The target is an NlpC/P60 domain-containing protein from Enterobacteriaceae.

Target sequence: MEWNKEAAIRLINARAGTRSQHACARYTREAIAAGGIRLDTTNLAKNYGSLLERAGFVKLWPGETILEGDVIVIQGITANEAGHMAMFNGSFWVSDFRQSKDIYPGPGYRKARPAYQIYRMK

Starting minibinder sequence: QELEIDIEELSEEEFLGYIADVFTTTGTTSGSMTRRIVRLLRRMAKAYGFKNAEEYLRAAIEDADDEEVRRALIEFLRIVTA

Computed backbone of the complex, before any changes:
Amino acid sequence: MEWNKEAAIRLINARAGTRSQHACARYTREAIAAGGIRLDTTNLAKNYGSLLERAGFVKLWPGETILEGDVIVIQGITANEAGHMAMFNGSFWVSDFRQSKDIYPGPGYRKARPAYQIYRMK
Amino acid sequence: QELEIDIEELSEEEFLGYIADVFTTTGTTSGSMTRRIVRLLRRMAKAYGFKNAEEYLRAAIEDADDEEVRRALIEFLRIVTA
């Protein structure tokens, strides 16, 4: 099923701030919904991988070219943390804020390099 | 303080946003709230793999795109290096 990733990207770009709003998973899920795909919910961003797969997203291989509409799920740096979720807009990873540097949303993530998985709706 | 107990569950980006919110709301870097944030910075810096709060704060200041976050981090850097 083709989804409207342009609508999803338009929404997430419009809502993103300059810093975390404590809502990365919700903003990403709502952007996906604006594209026509409903996800089930979970409490922690790091747990969304299986929900994305159930909705029809597939895992990318390491090194695959990232495309707009791709969704990343990043594990927490420590066991108790929620982790992170964001959508690629063609230039930046975006959630409730825009990530200006890279896949990792902050210097702690870049230091610890927790595992991540990128997902795509074909 | 509703966020104090849950702060260990915050992701890094949420933690940095919280610091900026406290800083802009209080307008000051003295008192018991400041001491609590310094303790949290020291603890979180080590959990993330930095040597200490100073090393972490310098990295986070270089990373910050949000002016309020950057200003708050600079002030806390002054406090931990005083």

All structures and binding effects here are inferred by computation, not observed in experiments.

Would ordering F50W give me a better binder than the starting sequence, my template? No, it is predicted to be worse, so the template stays. The binder's loop residue F50 rests against target P107 and K111, whereas tryptophan keeps only K111. Binder Y48 gains a hydrogen bond to target E81, but this apparently cannot make up for the larger ring's poorer fit against the proline.

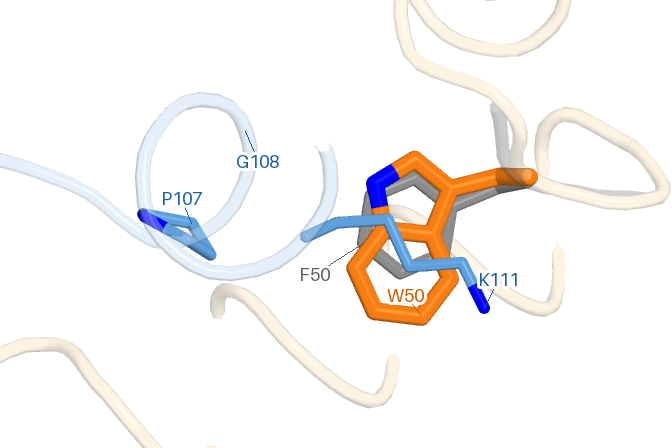
F50W is shown with target P107, G108 and K111, with the old side chain gray, the new one orange and target residues blue. In every panel, a dashed line is a polar contact in that particular model; the discussion ignores those that don't recur across predictions.

Which direction does affinity move with E14P and D63Y? Downward, by prediction, and neither mutation is kept. In binder helix 3, D63 contacts target K101 and P107 and forms a salt bridge with R110; tyrosine finds no lasting partner. In helix 1, position 14 trades target H22 for F97 and G106 as the binder adopts a different pose. Either the lost charge or a proline straining the helix could be responsible.

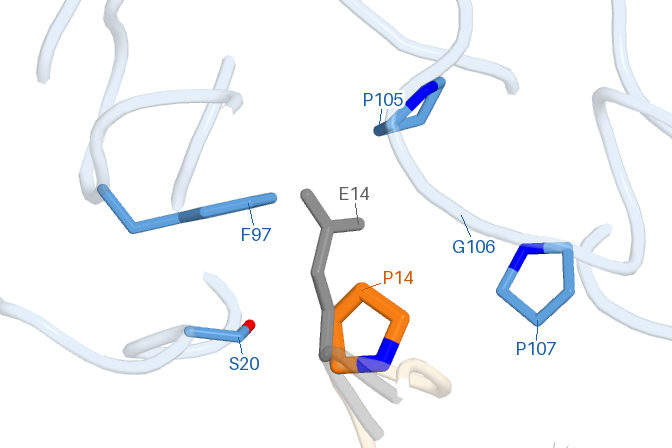
E14P is shown with target S20, F97, P105, G106 and P107, the old binder laid onto the new pose.

Is the G17A design likely to gain or lose affinity? It is predicted to gain, and it becomes the template. Glycine in binder helix 1 only grazes target R19, while alanine's methyl group settles against R19 and S20. The gain plausibly comes from filling a small gap, perhaps helped by alanine's greater preference for helices.

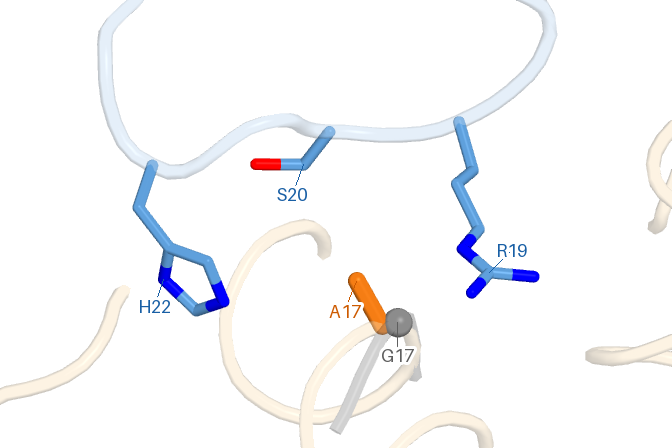
G17A is shown with target R19, S20 and H22.

Would ordering E13P with T29K give me a better binder than I have now? Yes, the prediction is better, and both mutations join the template. In binder helix 1, E13 touches target S20 and F97 and hydrogen-bonds to H84 and Y109. Proline gives up those bonds and lies against target F97 and P105, whose rings may suit a compact nonpolar neighbor. Binder E9, S11 and A59 also gain contacts with target N80, E81 and P107, respectively. Loop position 29 stays off the interface, so E13P is the likelier cause, though it is not tested alone.

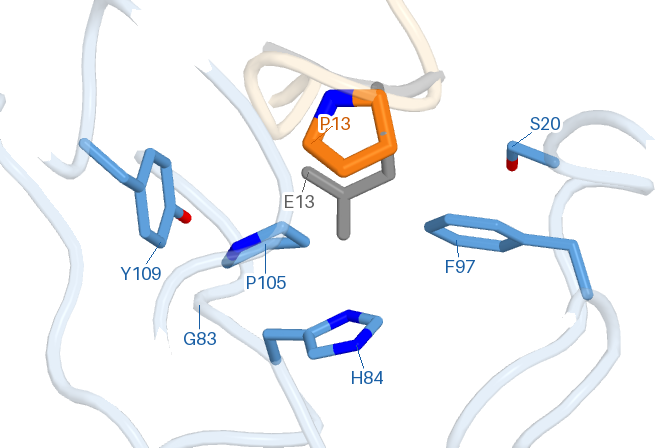
E13P is shown with target S20, H84, F97, P105 and Y109.

Which way does affinity go with L3Q and E12R? Predicted affinity falls sharply, and the template stands. Binder loop position 3 has no stable contact either way. E12, in helix 1, fits along target G106 through Y109 and hydrogen-bonds to the backbone of G108 and Y109. Arginine still touches Y109 and forms a salt bridge with target E81, but cannot accept hydrogen bonds as a carboxylate does, a likely source of the damage. Binder L16 reaches target P107, while binder E9, S11 and A59 lose their recently gained packing.

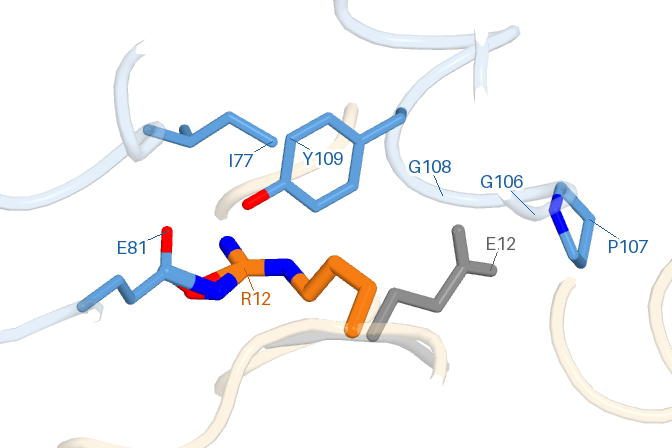
E12R is shown with target I77, E81 and G106 through Y109.

Is E14R likely to gain or lose affinity? Likely neither; computed affinity holds, and the template is unchanged. Both side chains lean on target H22 from binder helix 1, suggesting that this contact depends little on charge. Elsewhere, binder P13 gains target Y109, while binder E9 loses a backbone hydrogen bond to target A82 and binder S11 parts from target E81.

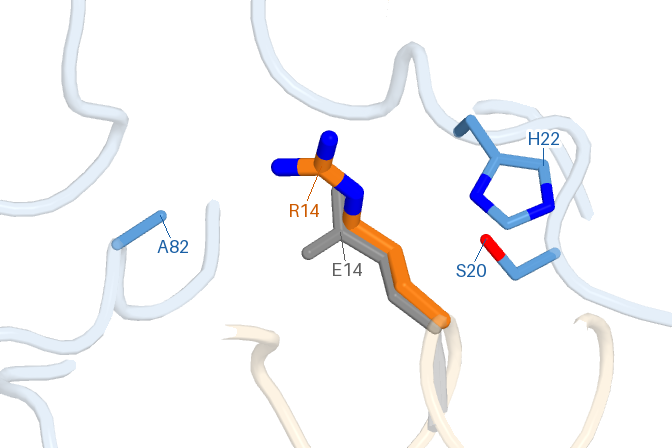
E14R is shown with target S20, H22 and A82.

Would E9S give me a better binder? No, an equivalent one is predicted, so E9 stays. This binder loop residue touches target N80 and forms a backbone-to-backbone hydrogen bond with target A82. Serine loses the N80 contact but keeps the bond, which needs no particular side chain and may be what matters here.

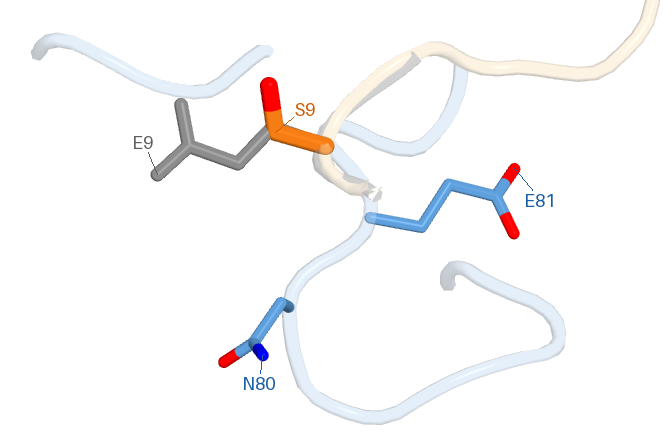
E9S is shown with target N80 and E81.

Where does affinity move with Y18K and D21E? Essentially nowhere in the prediction, and the template stays. In binder helix 1, position 18 loses a glancing contact with target H22, and position 21 loses its salt bridge with target R19 despite keeping its charge. That bridge seems dispensable, perhaps because binder D66 and E68 also pair with the same arginine.

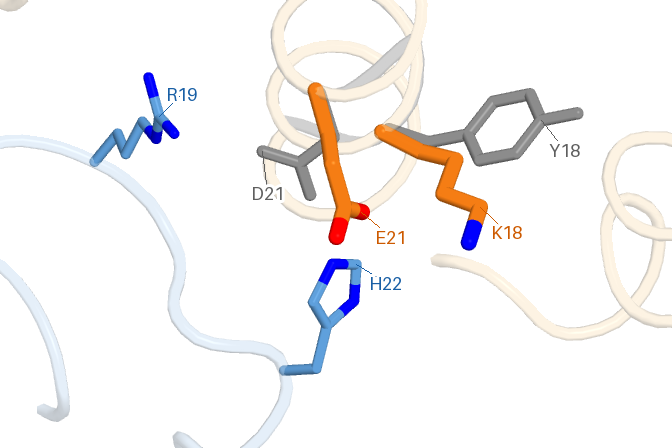
D21E and Y18K are shown with target R19 and H22.

Should I expect D66M to gain or lose affinity? It is expected to lose, so D66 is retained. From a binder loop, the aspartate sits against target T18 and R19, hydrogen-bonding to the first and forming a salt bridge with the second. Methionine touches both but supplies neither polar interaction, which probably explains the decline. Binder A17 and V69 also lose target R19, and binder E9 loses target N80.

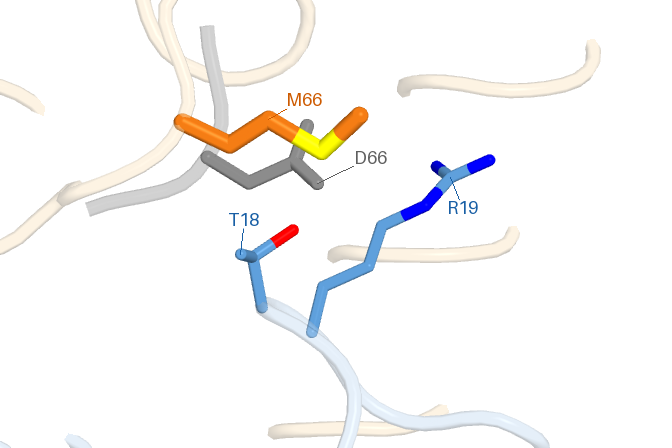
D66M is shown with target T18 and R19.

Would ordering L10N with F50Q improve on my template? No, the design is predicted to be far worse and is dropped. Both positions lie in binder loops: L10 only brushes target H22 and E81, while F50 covers target P107 and K111. The mutant cannot be placed reliably on the target, so its contacts are unknown. Losing the aromatic ring is a reasonable suspect, given that F50W also fares badly, but L10N could contribute.

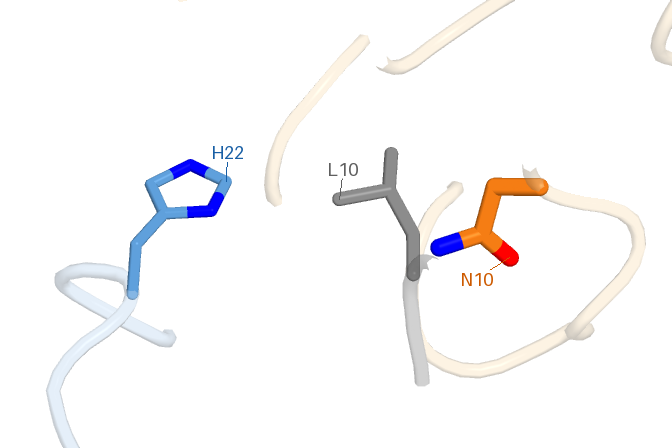
L10N is shown with target H22, the variant laid onto the template's pose.

Which direction does affinity take with E12I and P13Q? Steeply downward, as modelled, and the template remains. In binder helix 1, isoleucine still touches target G108 and Y109 but loses G106, P107 and the hydrogen bonds to the backbone. Glutamine keeps target P105 but leaves F97. Binder F50 and A59 also lose target P107, and new contacts from binder S11, D21 and Y48 do not compensate. Both designs that replace E12 suffer heavily, which points to its carboxylate, although each carries another mutation.

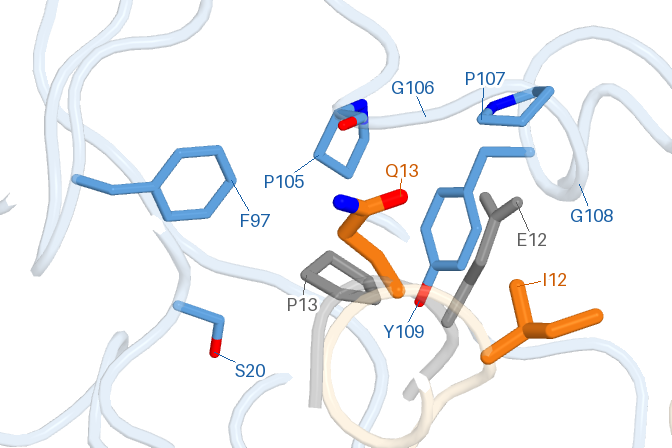
E12I and P13Q are shown with target S20, F97 and P105 through Y109.

Is the design with M44K and Y56W likely to gain or lose affinity? A gain is predicted, and it becomes the template. In binder helix 2, M44 has no regular partner, whereas lysine forms a salt bridge with target E81. In helix 3, position 56 only skims target P107 and G108 with either ring. Binder S11 exchanges its contact with target E81 for hydrogen bonds to the backbone of A82 and G83, and binder P13 gains target Y109. The new charge pair is an appealing explanation, but its effect cannot be separated from the tryptophan's.

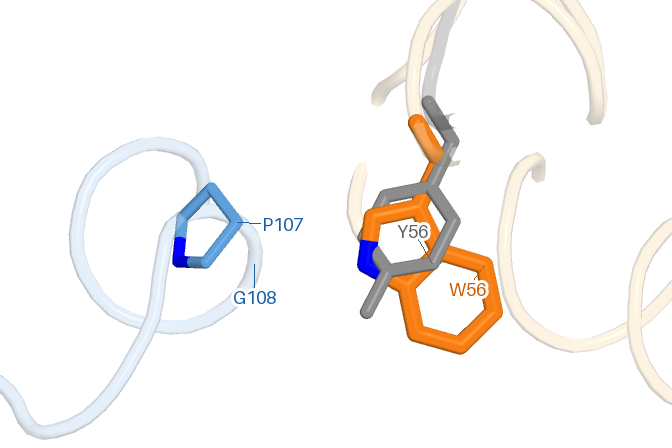
Y56W is shown with target P107 and G108.

Would S11G with E14D give me a better binder? No, the computed binding is equivalent, and neither is adopted. Glycine in the binder loop loses serine's hydrogen bonds to target A82 and G83, leaving a faint contact with E81. In helix 1, aspartate keeps the hydrogen bond to target S20 and the contact with H22, but no longer packs against S20 or sits near the negative target D96. Relief of that repulsion might offset the losses, or all these effects may be small.

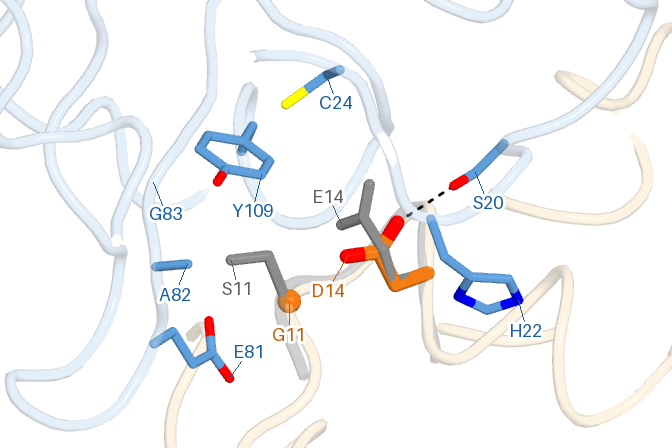
E14D and S11G are shown with target S20, H22, E81, A82 and G83.

Which way do E9Q and A20H move affinity? It is predicted to stay put, and so the template does too. Binder loop position 9 swaps its contact with target N80 for a backbone hydrogen bond with A82. In helix 1, histidine reaches target R19 as marginally as alanine does. Binder D21 loses its salt bridge to that arginine, again without evident cost.

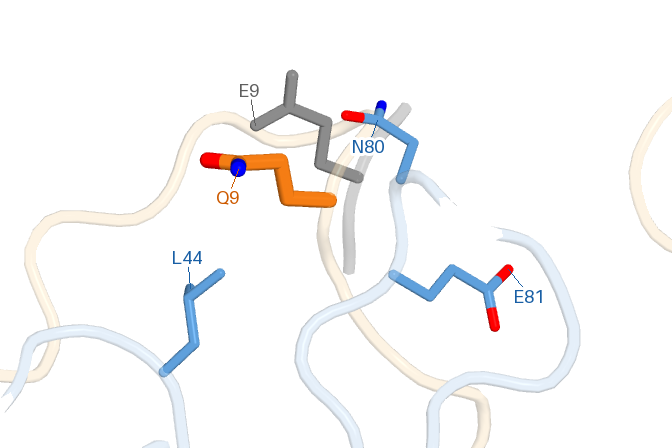
E9Q is shown with target L44, N80 and E81.

Is D66M with V69E likely to gain or lose affinity? It is predicted to lose, and the template is kept. Methionine in the binder loop retains only a contact with target T18, without aspartate's hydrogen bond or salt bridge. In helix 4, glutamate touches target R19 as valine does but forms no salt bridge, so the added acid apparently cannot replace D66. Contacts also shift elsewhere: binder E4 pairs with target R26, for example, while binder E14 loses its hydrogen bond to target S20.

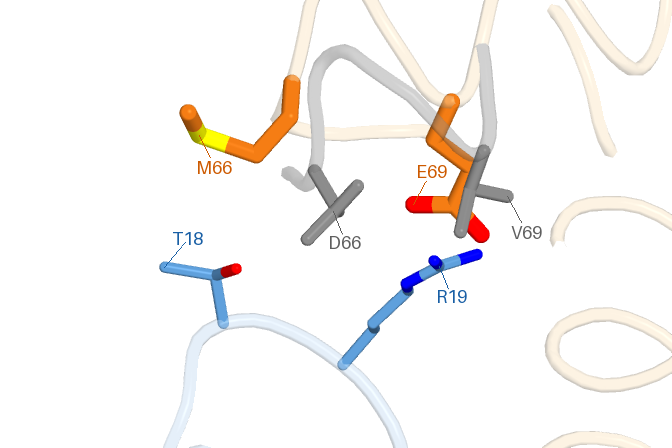
D66M and V69E are shown with target T18 and R19.

Would ordering L10S give me a better binder than I have now? No, an equivalent one is expected, and L10 stays. Leucine and serine at this binder loop position both make only slight contact with target E81. Tolerance of a small polar residue here adds to the suspicion that F50Q drives the large loss in the earlier L10N and F50Q design, although serine is not asparagine and the template has changed.

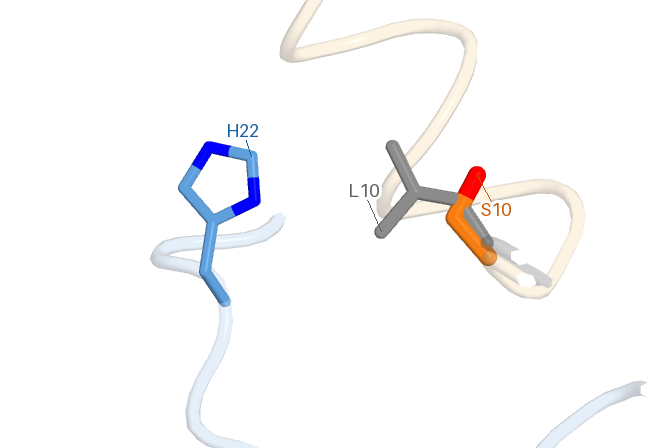
L10S is shown with target H22.

The best design overall carries E13P, G17A, T29K, M44K and Y56W. It is predicted to bind far better than the starting sequence, with a confidently modelled interface.

Final sequence: QELEIDIEELSEPEFLAYIADVFTTTGTKSGSMTRRIVRLLRRKAKAYGFKNAEEWLRAAIEDADDEEVRRALIEFLRIVTA

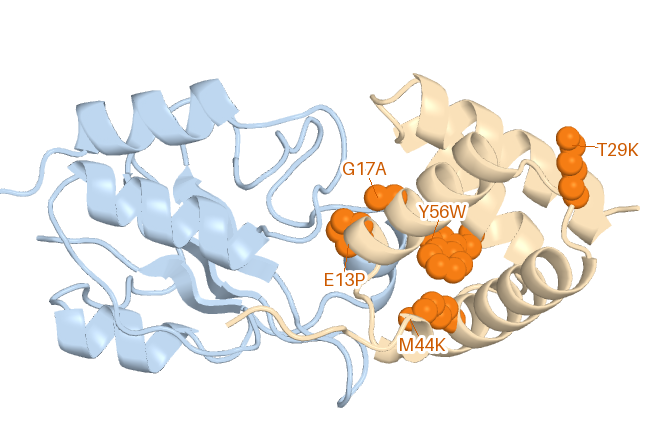
The final complex is shown with the target pale blue, the binder pale orange and the side chains that differ from the start as orange spheres.

The predictions favor a binder that engages both the target's P105 to K111 stretch and its T18 and R19 loop. At the first, they favor glutamate at binder position 12 to bond with the target backbone, phenylalanine at 50 against target P107 and K111, and probably aspartate at 63 opposite target R110. At the second, they favor aspartate at binder position 66, with alanine at 17 filling space beside target S20. Proline at binder position 13 against the target's rings and lysine at 44 facing target E81 also look useful. The evidence is most direct for positions 17, 50 and 66, where single mutations change the outcome.

The predictions disfavor replacing the acids at binder positions 12, 63 and 66, exchanging F50 for a bulkier or polar residue, and possibly placing proline at 14. Binder positions 9, 10, 11, 18, 20 and 21 each tolerate at least some change, as does 14 among the charged residues tried, but none of those substitutions brings a predicted gain.